The target is a single-stranded DNA-binding protein from Bacillota, possibly just one domain of it.

Target sequence: MNDIKLLGRLAQDPQMSQSAKGRAYVWFTVAVSRRNDKDNADFIRCVAFDGQAEAISRYCAKGRQVLVEGRLQVSQSKDAKTGENRYHHTVVASSTHFLHDPSK

The binder is a nanobody, which starts as: EVKLVESGGGLVQPGGSLRLSCAASGFTFPYYIMGWYRQTPGKQRDLVADIDFLDEPDYGDSVKGRFTISRDNTKNTVYLQMNSLKPEDTAVYYCAREPNPFDGGRYYWGQGTQVTVSS

Backbone model:
């Protein structure tokens, strides 16, 4: 079971892109507040595809509260300068619910 | 600096196989869609295959079922396995990093590797 739920706010305005065959995707970051430290947040990298990417790009802006459901994907790469393994964590969104819009 | 270096091209008989490799550097490899394109003289570069952040491939119609794209993020490398090669597959094959917002929306290309399929 690999299941992630994030309640937080977009850290910046989303910007959609497309693959060569026109499949939409968007990288976005969700700022999730820490329970005992409102001045610090966890910035969690997410990616969404297809109609979800289009909806996020169209209806969300920086500060929009969202509930993201998805899975955690870990990719390993090698740092070009040090040769050390680097781990990249991404939430692959399966659904995104758009909540209160304080900036609209 | 973004750098893409293709290898594995050559001369092969119809029905044969080749495996292309592209070594990538200068960027965070797992975040990009990587692709293989090919070009014959006088024509635009055509998508052969690309592979996204989830290792999900997409193929051009003429190569589907014969070619397989894959990536190894631990080696910053993307591969193209080409089986059942036909003379129509003769082209210069280019590795590409497909655009996204992190880079201002442009392609990056390797130098290309020649694939020739003939008797």
């Amino acid at each position: 079971m690999n299941d992630i739920k994030l309640l937080g706010r977009l850290a910046q305005d989303p910007q959609m892109s497309q693959s060569a065959k026109g499949r939409a995707y968007v990288w976005f970051t969700v700022a999730v507040s820490r329970r005992n430290d409102k001045d610090n947040a966890d910035f969690i990298r997410c990616v969404a595809f297809d109609g979800q990417a289009e909806a996020i790009s169209r209806y969300c802006a920086k500060g929009r509260q969202v509930l993201v459901e998805g899975r955690l994907q870990v990719s390993q790469s090698k740092d070009a300068k040090t040769g050390e393994n680097r781990y990249h964590h991404t939430v692959v969104a399966s659904s995104t619910h758009f909540l209160h819009d304080p900036s609209k | 600096e973004v750098k893409l270096v293709e290898s594995g091209g050559g001369l092969v008989q119809p029905g044969g196989s080749l495996r292309l490799s592209c070594a990538a550097s200068g960027f965070t490899f797992p975040y990009y869609i990587m692709g293989w394109y090919r070009q014959t003289p006088g024509k635009q570069r055509d998508l052969v295959a690309d592979i996204d952040f989830l290792d999900e491939p997409d193929y051009g119609d003429s190569v589907k079922g014969r070619f397989t794209i894959s990536r190894d993020n631990t080696k910053n490398t993307v591969y193209l396995q080409m089986n059942s090669l036909k003379p129509e597959d003769t082209a210069v094959y280019y590795c590409a990093r497909e655009p996204n917002p992190f880079d201002g929306g442009r392609y990056y290309w390797g130098q290309g590797t020649q694939v020739t399929v003939s008797s």

The site lies mostly on the target's strands. It includes an aromatic patch (Y25, W27, F49), the basic residues R23 and R45, a loop carrying A20 and K21, and a stretch from Q73 to K78. Numbering is sequential along each chain and follows no antibody scheme.

All structures and binding effects here are computed estimates that experiments would have to confirm. Each step edits the binder's best design so far, the incumbent, and is compared with it. Edits carry forward only when they bring a predicted gain.

## Step 1: All three CDRs

Q: What happens with Y31→W and I33→M in CDR1, F53→L in CDR2 and P101→K in CDR3?

A: A large predicted loss. In the incumbent, Y31 and F53 both lie against target W27, I33 meets target S19 and Y25, and P101 meets target Q15 and S17. The variant cannot be placed reliably, and no single edit can be blamed.

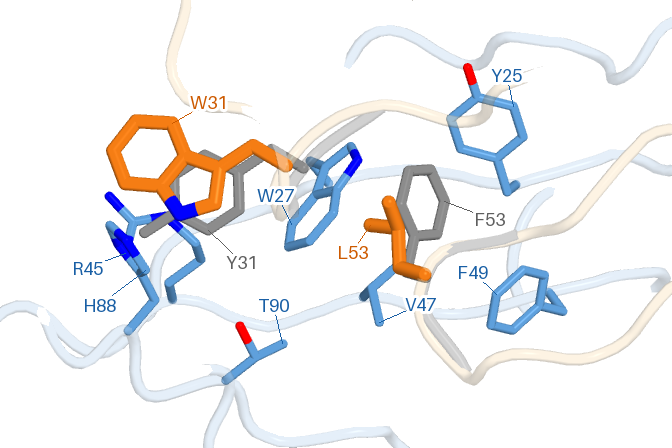
F53→L and Y31→W laid onto the earlier pose near target Y25, W27 and H88, with old side chains gray, new ones orange and target residues blue. Each close-up shows one of several predicted models, with close polar atoms joined by dashes; a bond that most other predictions lack is treated as absent in the text.

## Step 2: Rearranging aromatics

Q: How do F53→L and Y59→D in CDR2 fare with N100→Y and F102→L in CDR3?

A: They bring a large predicted loss. Binder F53 and F102 had rested on the aromatic patch, Y59 made a backbone hydrogen bond with target K21, and N100 only grazed the target. No dependable complex emerges. Removing two rings from the patch may contribute.

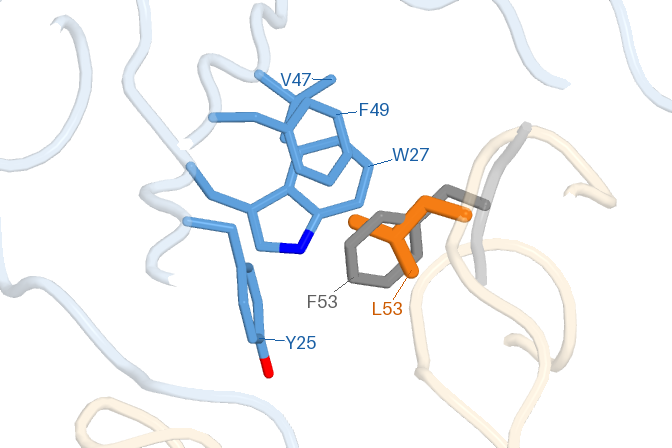
F53→L beside target Y25, W27, V47 and F49.

## Step 3: Positions 33 and 99

Q: What about I33→V in CDR1 with P99→L in CDR3?

A: The predicted loss is large, and the binding geometry is uncertain. Valine shortens the side chain that met target S19 and Y25. Leucine replaces a proline whose backbone bonded to target S17 and Y25, so both edits could disturb the fit around that tyrosine.

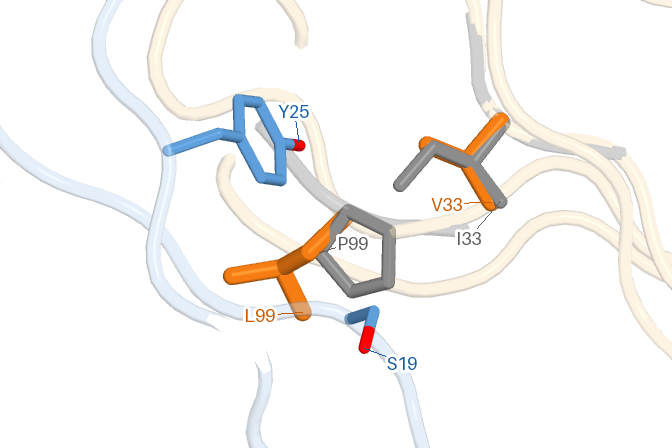
P99→L and I33→V laid onto the earlier pose near target S19 and Y25.

## Step 4: Moving a charge

Q: What follows from D50→N and L54→E, both in CDR2?

A: A large predicted loss, with no trustworthy pose. Binder D50 only brushed target S19 and A20, whereas L54 sat against target F49 and V92. A carboxylate plausibly suits that hydrophobic surface poorly, though the two edits are not separated.

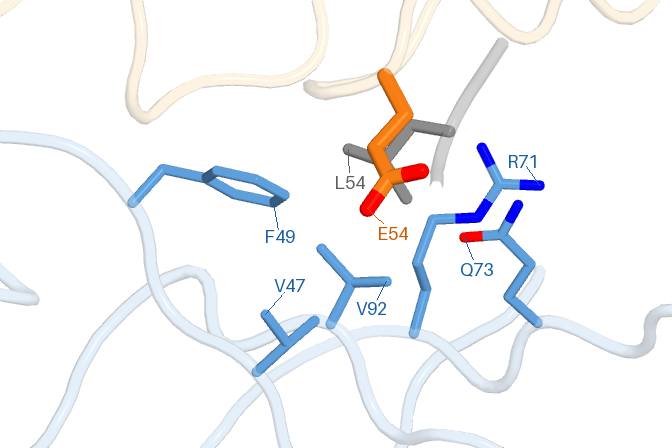
L54→E near target F49, R71 and V92.

## Step 5: Two CDR3 positions

Q: How does the design respond to E98→I and F102→Y?

A: It suffers a large predicted loss. Binder E98 had hydrogen-bonded to the backbone of target A20, which an isoleucine side chain cannot do. Tyrosine adds a hydroxyl to the ring that touched target W27. Without a reliable structure, either could be responsible.

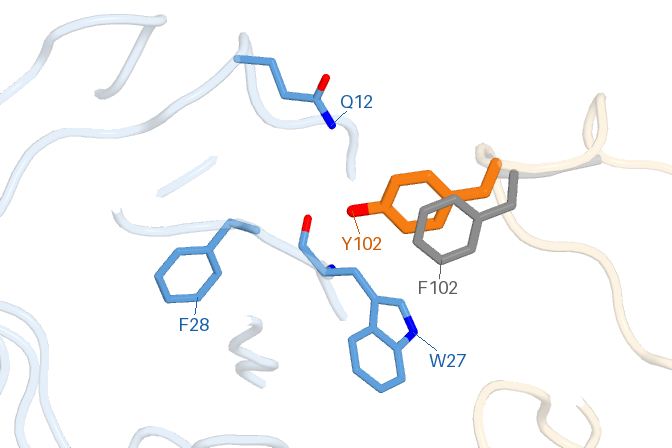
F102→Y laid onto the earlier pose near target Q12, W27 and F28.

## Step 6: Positions 31 and 53

Q: What do Y31→F in CDR1 and F53→M in CDR2 do together?

A: They give a predicted gain, and both enter the incumbent. Binder F31 still lies against target W27, R45 and H88, without tyrosine's hydrogen bonds to the last two. Binder M53 loses target V47 but keeps the aromatic patch and the backbone bond to target Q73. Hydrophobic fit may matter more than the hydroxyl here, but the contacts alone do not explain the gain.

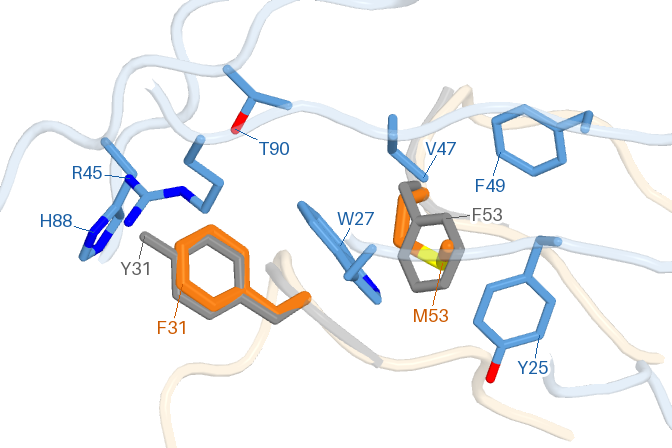
F53→M and Y31→F among target Y25, W27, R45, F49 and H88.

## Step 7: Four nonpolar replacements

Q: What comes of P30→A, I33→V, M53→F and Y107→F, spread across the CDRs?

A: A large predicted loss results, and the binder has no settled placement. Binder P30 had rested on target S75 and S77, while Y107 hardly reached target A20. Phenylalanine at 53 was compatible with the starting pose, so trimming CDR1 is a plausible but unproven cause.

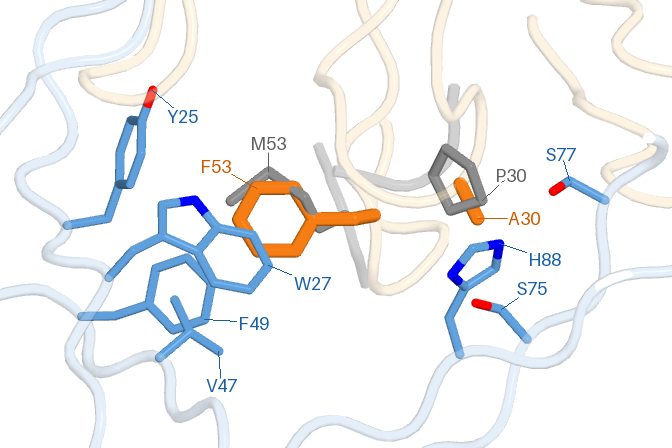
M53→F and P30→A near target W27, F49, S75 and S77.

## Step 8: Size and polarity

Q: How do F31→T, D52→L, P99→H and N100→W fare?

A: Together they cause a large predicted loss. They remove the CDR1 ring on target W27 and a CDR2 salt bridge to target R23, and enlarge two CDR3 residues beside target Y25. The new contacts cannot be modelled with confidence.

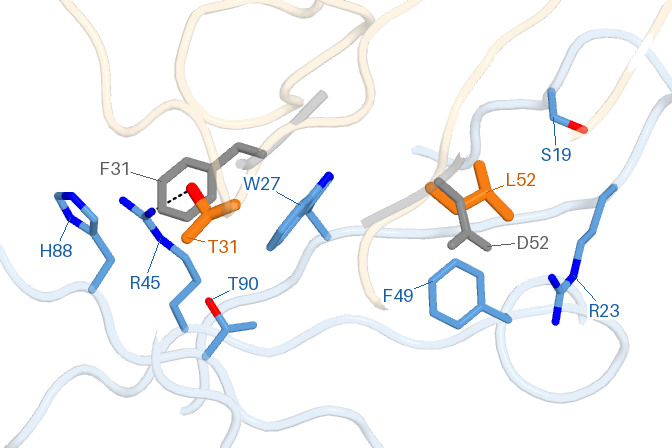
F31→T and D52→L near target R23, W27, R45 and H88.

## Step 9: Mostly CDR1

Q: What if P30→S, F31→Y and I33→V accompany P101→H in CDR3?

A: The result is a large predicted loss with no reliable pose. Tyrosine at 31 fitted the starting complex, but this variant also shortens I33 and replaces prolines that met target S75 and S77, and Q15 and S17. Looser loops and thinner packing may both contribute.

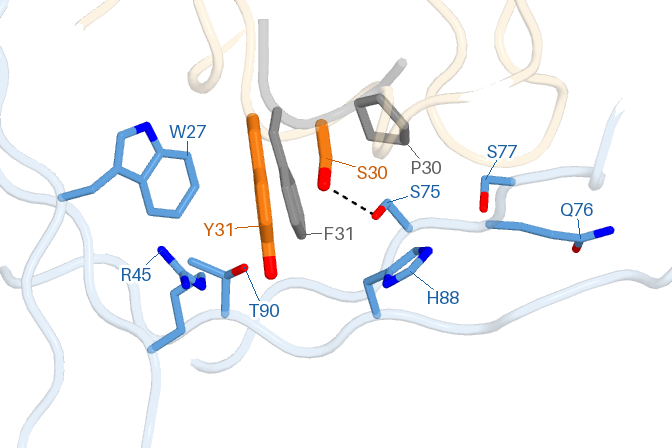
F31→Y and P30→S near target W27, R45, S75 and S77.

## Step 10: Position 52

Q: What does D52→V in CDR2 do alone?

A: It produces a large predicted loss. Aspartate formed a salt bridge with target R23, and with valine no convincing complex appears. A nonpolar side chain that branches next to the backbone probably suits this spot poorly, though charge, polarity and shape all change at once.

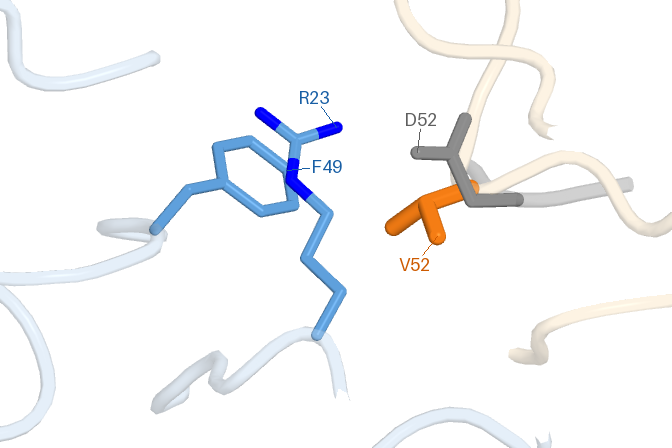
D52→V beside target R23 and F49.

## Step 11: Position 50

Q: What does D50→E in CDR2 do alone?

A: It brings a predicted gain and joins the incumbent. Aspartate scarcely reached target S19 and A20. Glutamate, one carbon longer, hydrogen-bonds to target S19 and to the backbone of A20 and K21, and nestles against those two. That reach apparently outweighs losing the salt bridge from binder D58 to target K21, along with CDR3 contacts at target S17.

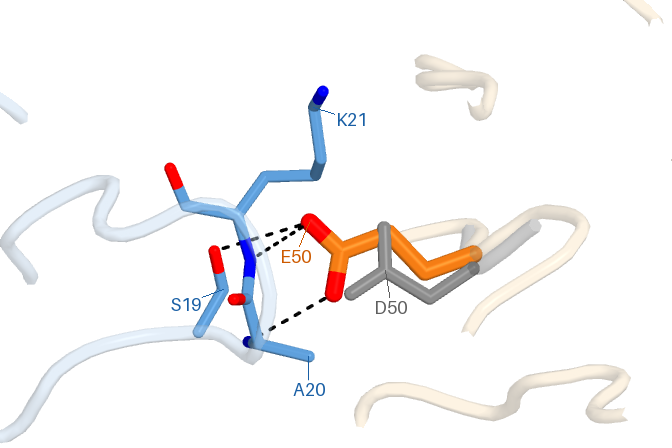
D50→E beside target S19, A20 and K21.

## Step 12: Positions 54 and 102

Q: What is the effect of L54→R in CDR2 with F102→H in CDR3?

A: Essentially no predicted change, so the incumbent stays. Binder R54 still lies on target F49 and V92, presumably through its hydrocarbon stem, but brings a like charge near target R23. Binder H102 only skims target W27. Target R23 trades a salt bridge with binder E56 for one with D58, so rearrangement may absorb the costs.

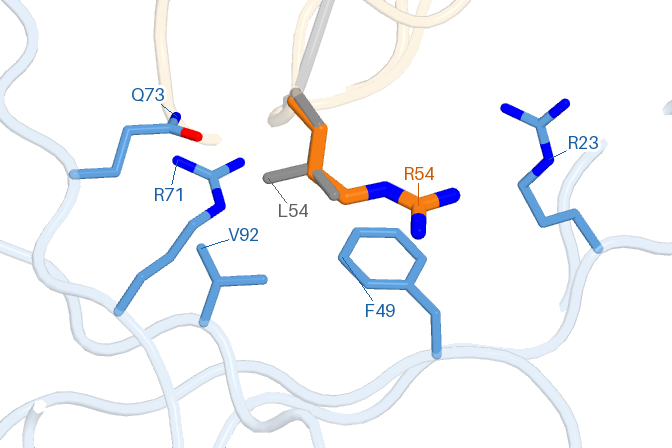
L54→R near target R23, F49 and V92.

## Step 13: Positions 31 and 59

Q: How about F31→T in CDR1 with Y59→I in CDR2?

A: This pair gives a large predicted loss. Binder T31 keeps target W27 but no longer reaches R45 or H88, and I59 loses the backbone bond to target K21. Binder D58 regains its salt bridge to that lysine, evidently without compensating. Threonine may be too small, though either edit could dominate.

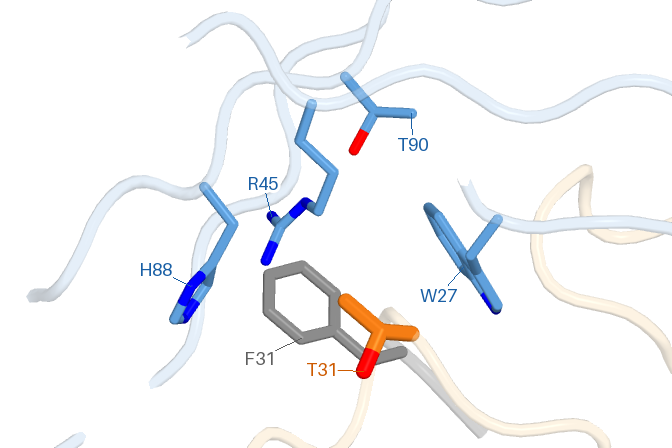
F31→T near target W27, R45, H88 and T90.

## Step 14: A ring at 50

Q: What happens with E50→W alone?

A: A large predicted loss follows, leaving no credible pose. Tryptophan cannot reproduce glutamate's set of hydrogen bonds to target S19, A20 and K21, and its bulk probably crowds that loop.

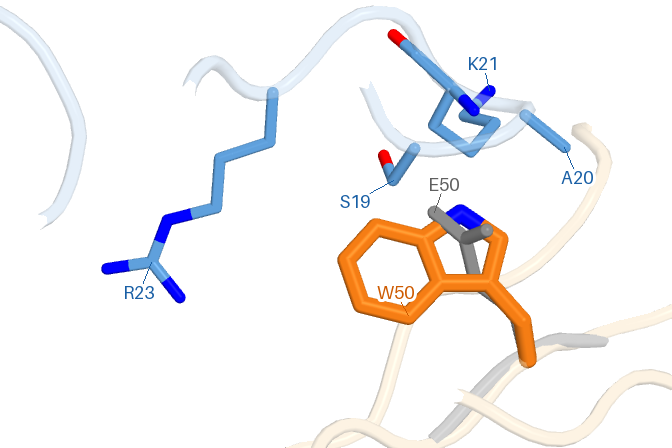
E50→W laid onto the earlier pose near target S19, A20, K21 and R23.

## Step 15: Across the loops

Q: Where do F31→W, E50→L, D58→N and P99→E lead?

A: To a large predicted loss. Leucine removes binder E50's hydrogen-bonding group, and asparagine neutralizes D58 beside target K21. The other edits enlarge the ring on target W27 and add charge near target Y25. With the pose unresolved, their shares are unknown.

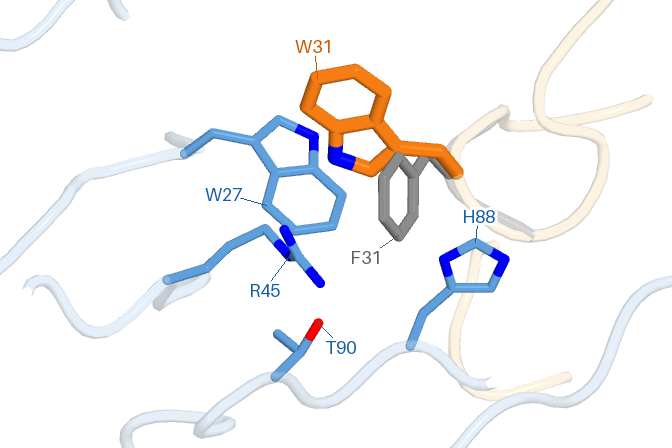
F31→W laid onto the earlier pose near target W27, R45 and H88.

## Step 16: Mostly CDR3

Q: What if L54→I in CDR2 accompanies P99→S, P101→R and F102→N?

A: The outcome is a predicted gain, and all four carry forward. Binder I54 keeps target F49 and V92, and S99 keeps the backbone bond to target Y25. Where P101 had only grazed target Q15 and S17, R101 lies against both and adds a backbone bond to S17. Binder N102 largely lets go of target W27. The arginine's contacts may help, but no variant isolates them.

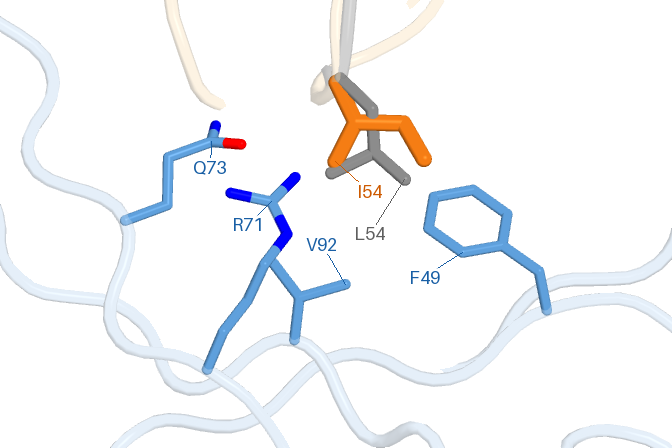
L54→I near target F49, R71, Q73 and V92.

## Step 17: Three glutamates and a proline

Q: How do P30→Y, E50→D, E56→W and E98→L fare?

A: The predicted loss is large, with no secure placement. Binder E50 and E98 had both bonded to the backbone of target A20, and E56 paired with target R23. Shortening or removing those acids may weaken the hold there, while tyrosine may crowd target S75 and S77.

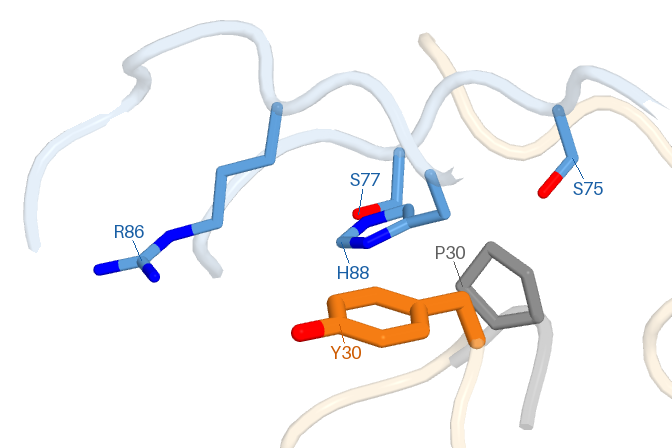
P30→Y near target S75, S77, R86 and H88.

## Step 18: Positions 30 and 100

Q: What do P30→N in CDR1 and N100→D in CDR3 bring?

A: A predicted loss, despite new hydrogen bonds. Binder N30 bonds to target S75, S77 and the backbone of Q76, where proline only rested against the serines. Binder D100 adds a bond to target Y25. These contacts do not explain the result; lost rigidity or the cost of stripping water from polar groups might.

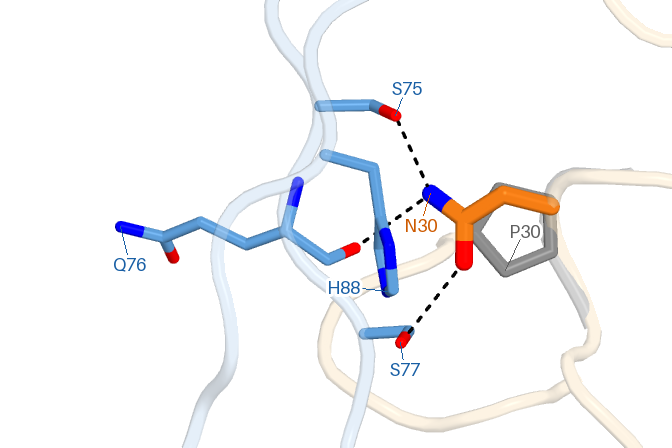
P30→N beside target S75, Q76, S77 and H88.

## Step 19: Positions 52 and 107

Q: What results from D52→N in CDR2 with Y107→R in CDR3?

A: The prediction is about level, and the incumbent stays. Binder N52 gives up the salt bridge to target R23 and leans on target F49. Binder R107 makes no lasting contact, where tyrosine had brushed target A20, and binder E98 also releases that alanine. Read with step 10, this suggests that polarity or shape matters more than charge at 52.

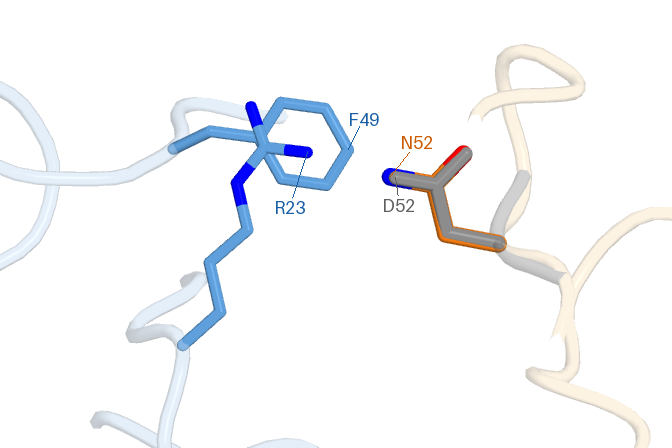
D52→N beside target R23 and F49.

## What this target wants

The best design comes from step 16 and shows a large predicted gain over the start, with a confidently modelled interface. It carries Y31→F, D50→E, F53→M, L54→I, P99→S, P101→R and F102→N.

Final sequence: EVKLVESGGGLVQPGGSLRLSCAASGFTFPFYIMGWYRQTPGKQRDLVAEIDMIDEPDYGDSVKGRFTISRDNTKNTVYLQMNSLKPEDTAVYYCARESNRNDGGRYYWGQGTQVTVSS

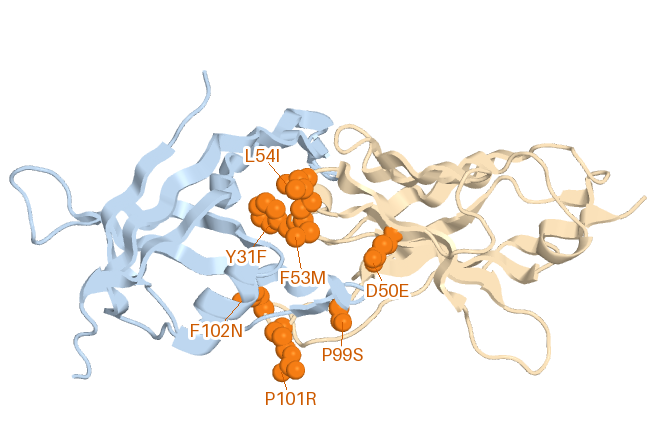
The final complex, with the target pale blue, the binder pale orange and side chains that differ from the start as orange spheres.

The predictions favor hydrophobic cover for the target's aromatic patch: phenylalanine at binder position 31 against target W27, R45 and H88, methionine at 53 across target Y25, W27 and F49, and a side chain with enough hydrocarbon at 54 to meet target F49 and V92.

From target S19 to R23, they favor polar groups with suitable reach. Glutamate at binder position 50 is the clearest case, being the only gain traced to a single edit. Position 52 appears to accept aspartate or asparagine. In CDR3, proline or serine at 99 keeps the backbone bond to target Y25, and arginine at 101 fits against target Q15 and S17, while a ring at 102 seems dispensable.

The predictions argue most directly against tryptophan at 50 and valine at 52. They also favor keeping binder P30, I33, Y59 and E98 and avoiding threonine or tryptophan at 31, though that evidence comes only from combined edits. Extra hydrogen bonds alone do not ensure a predicted gain.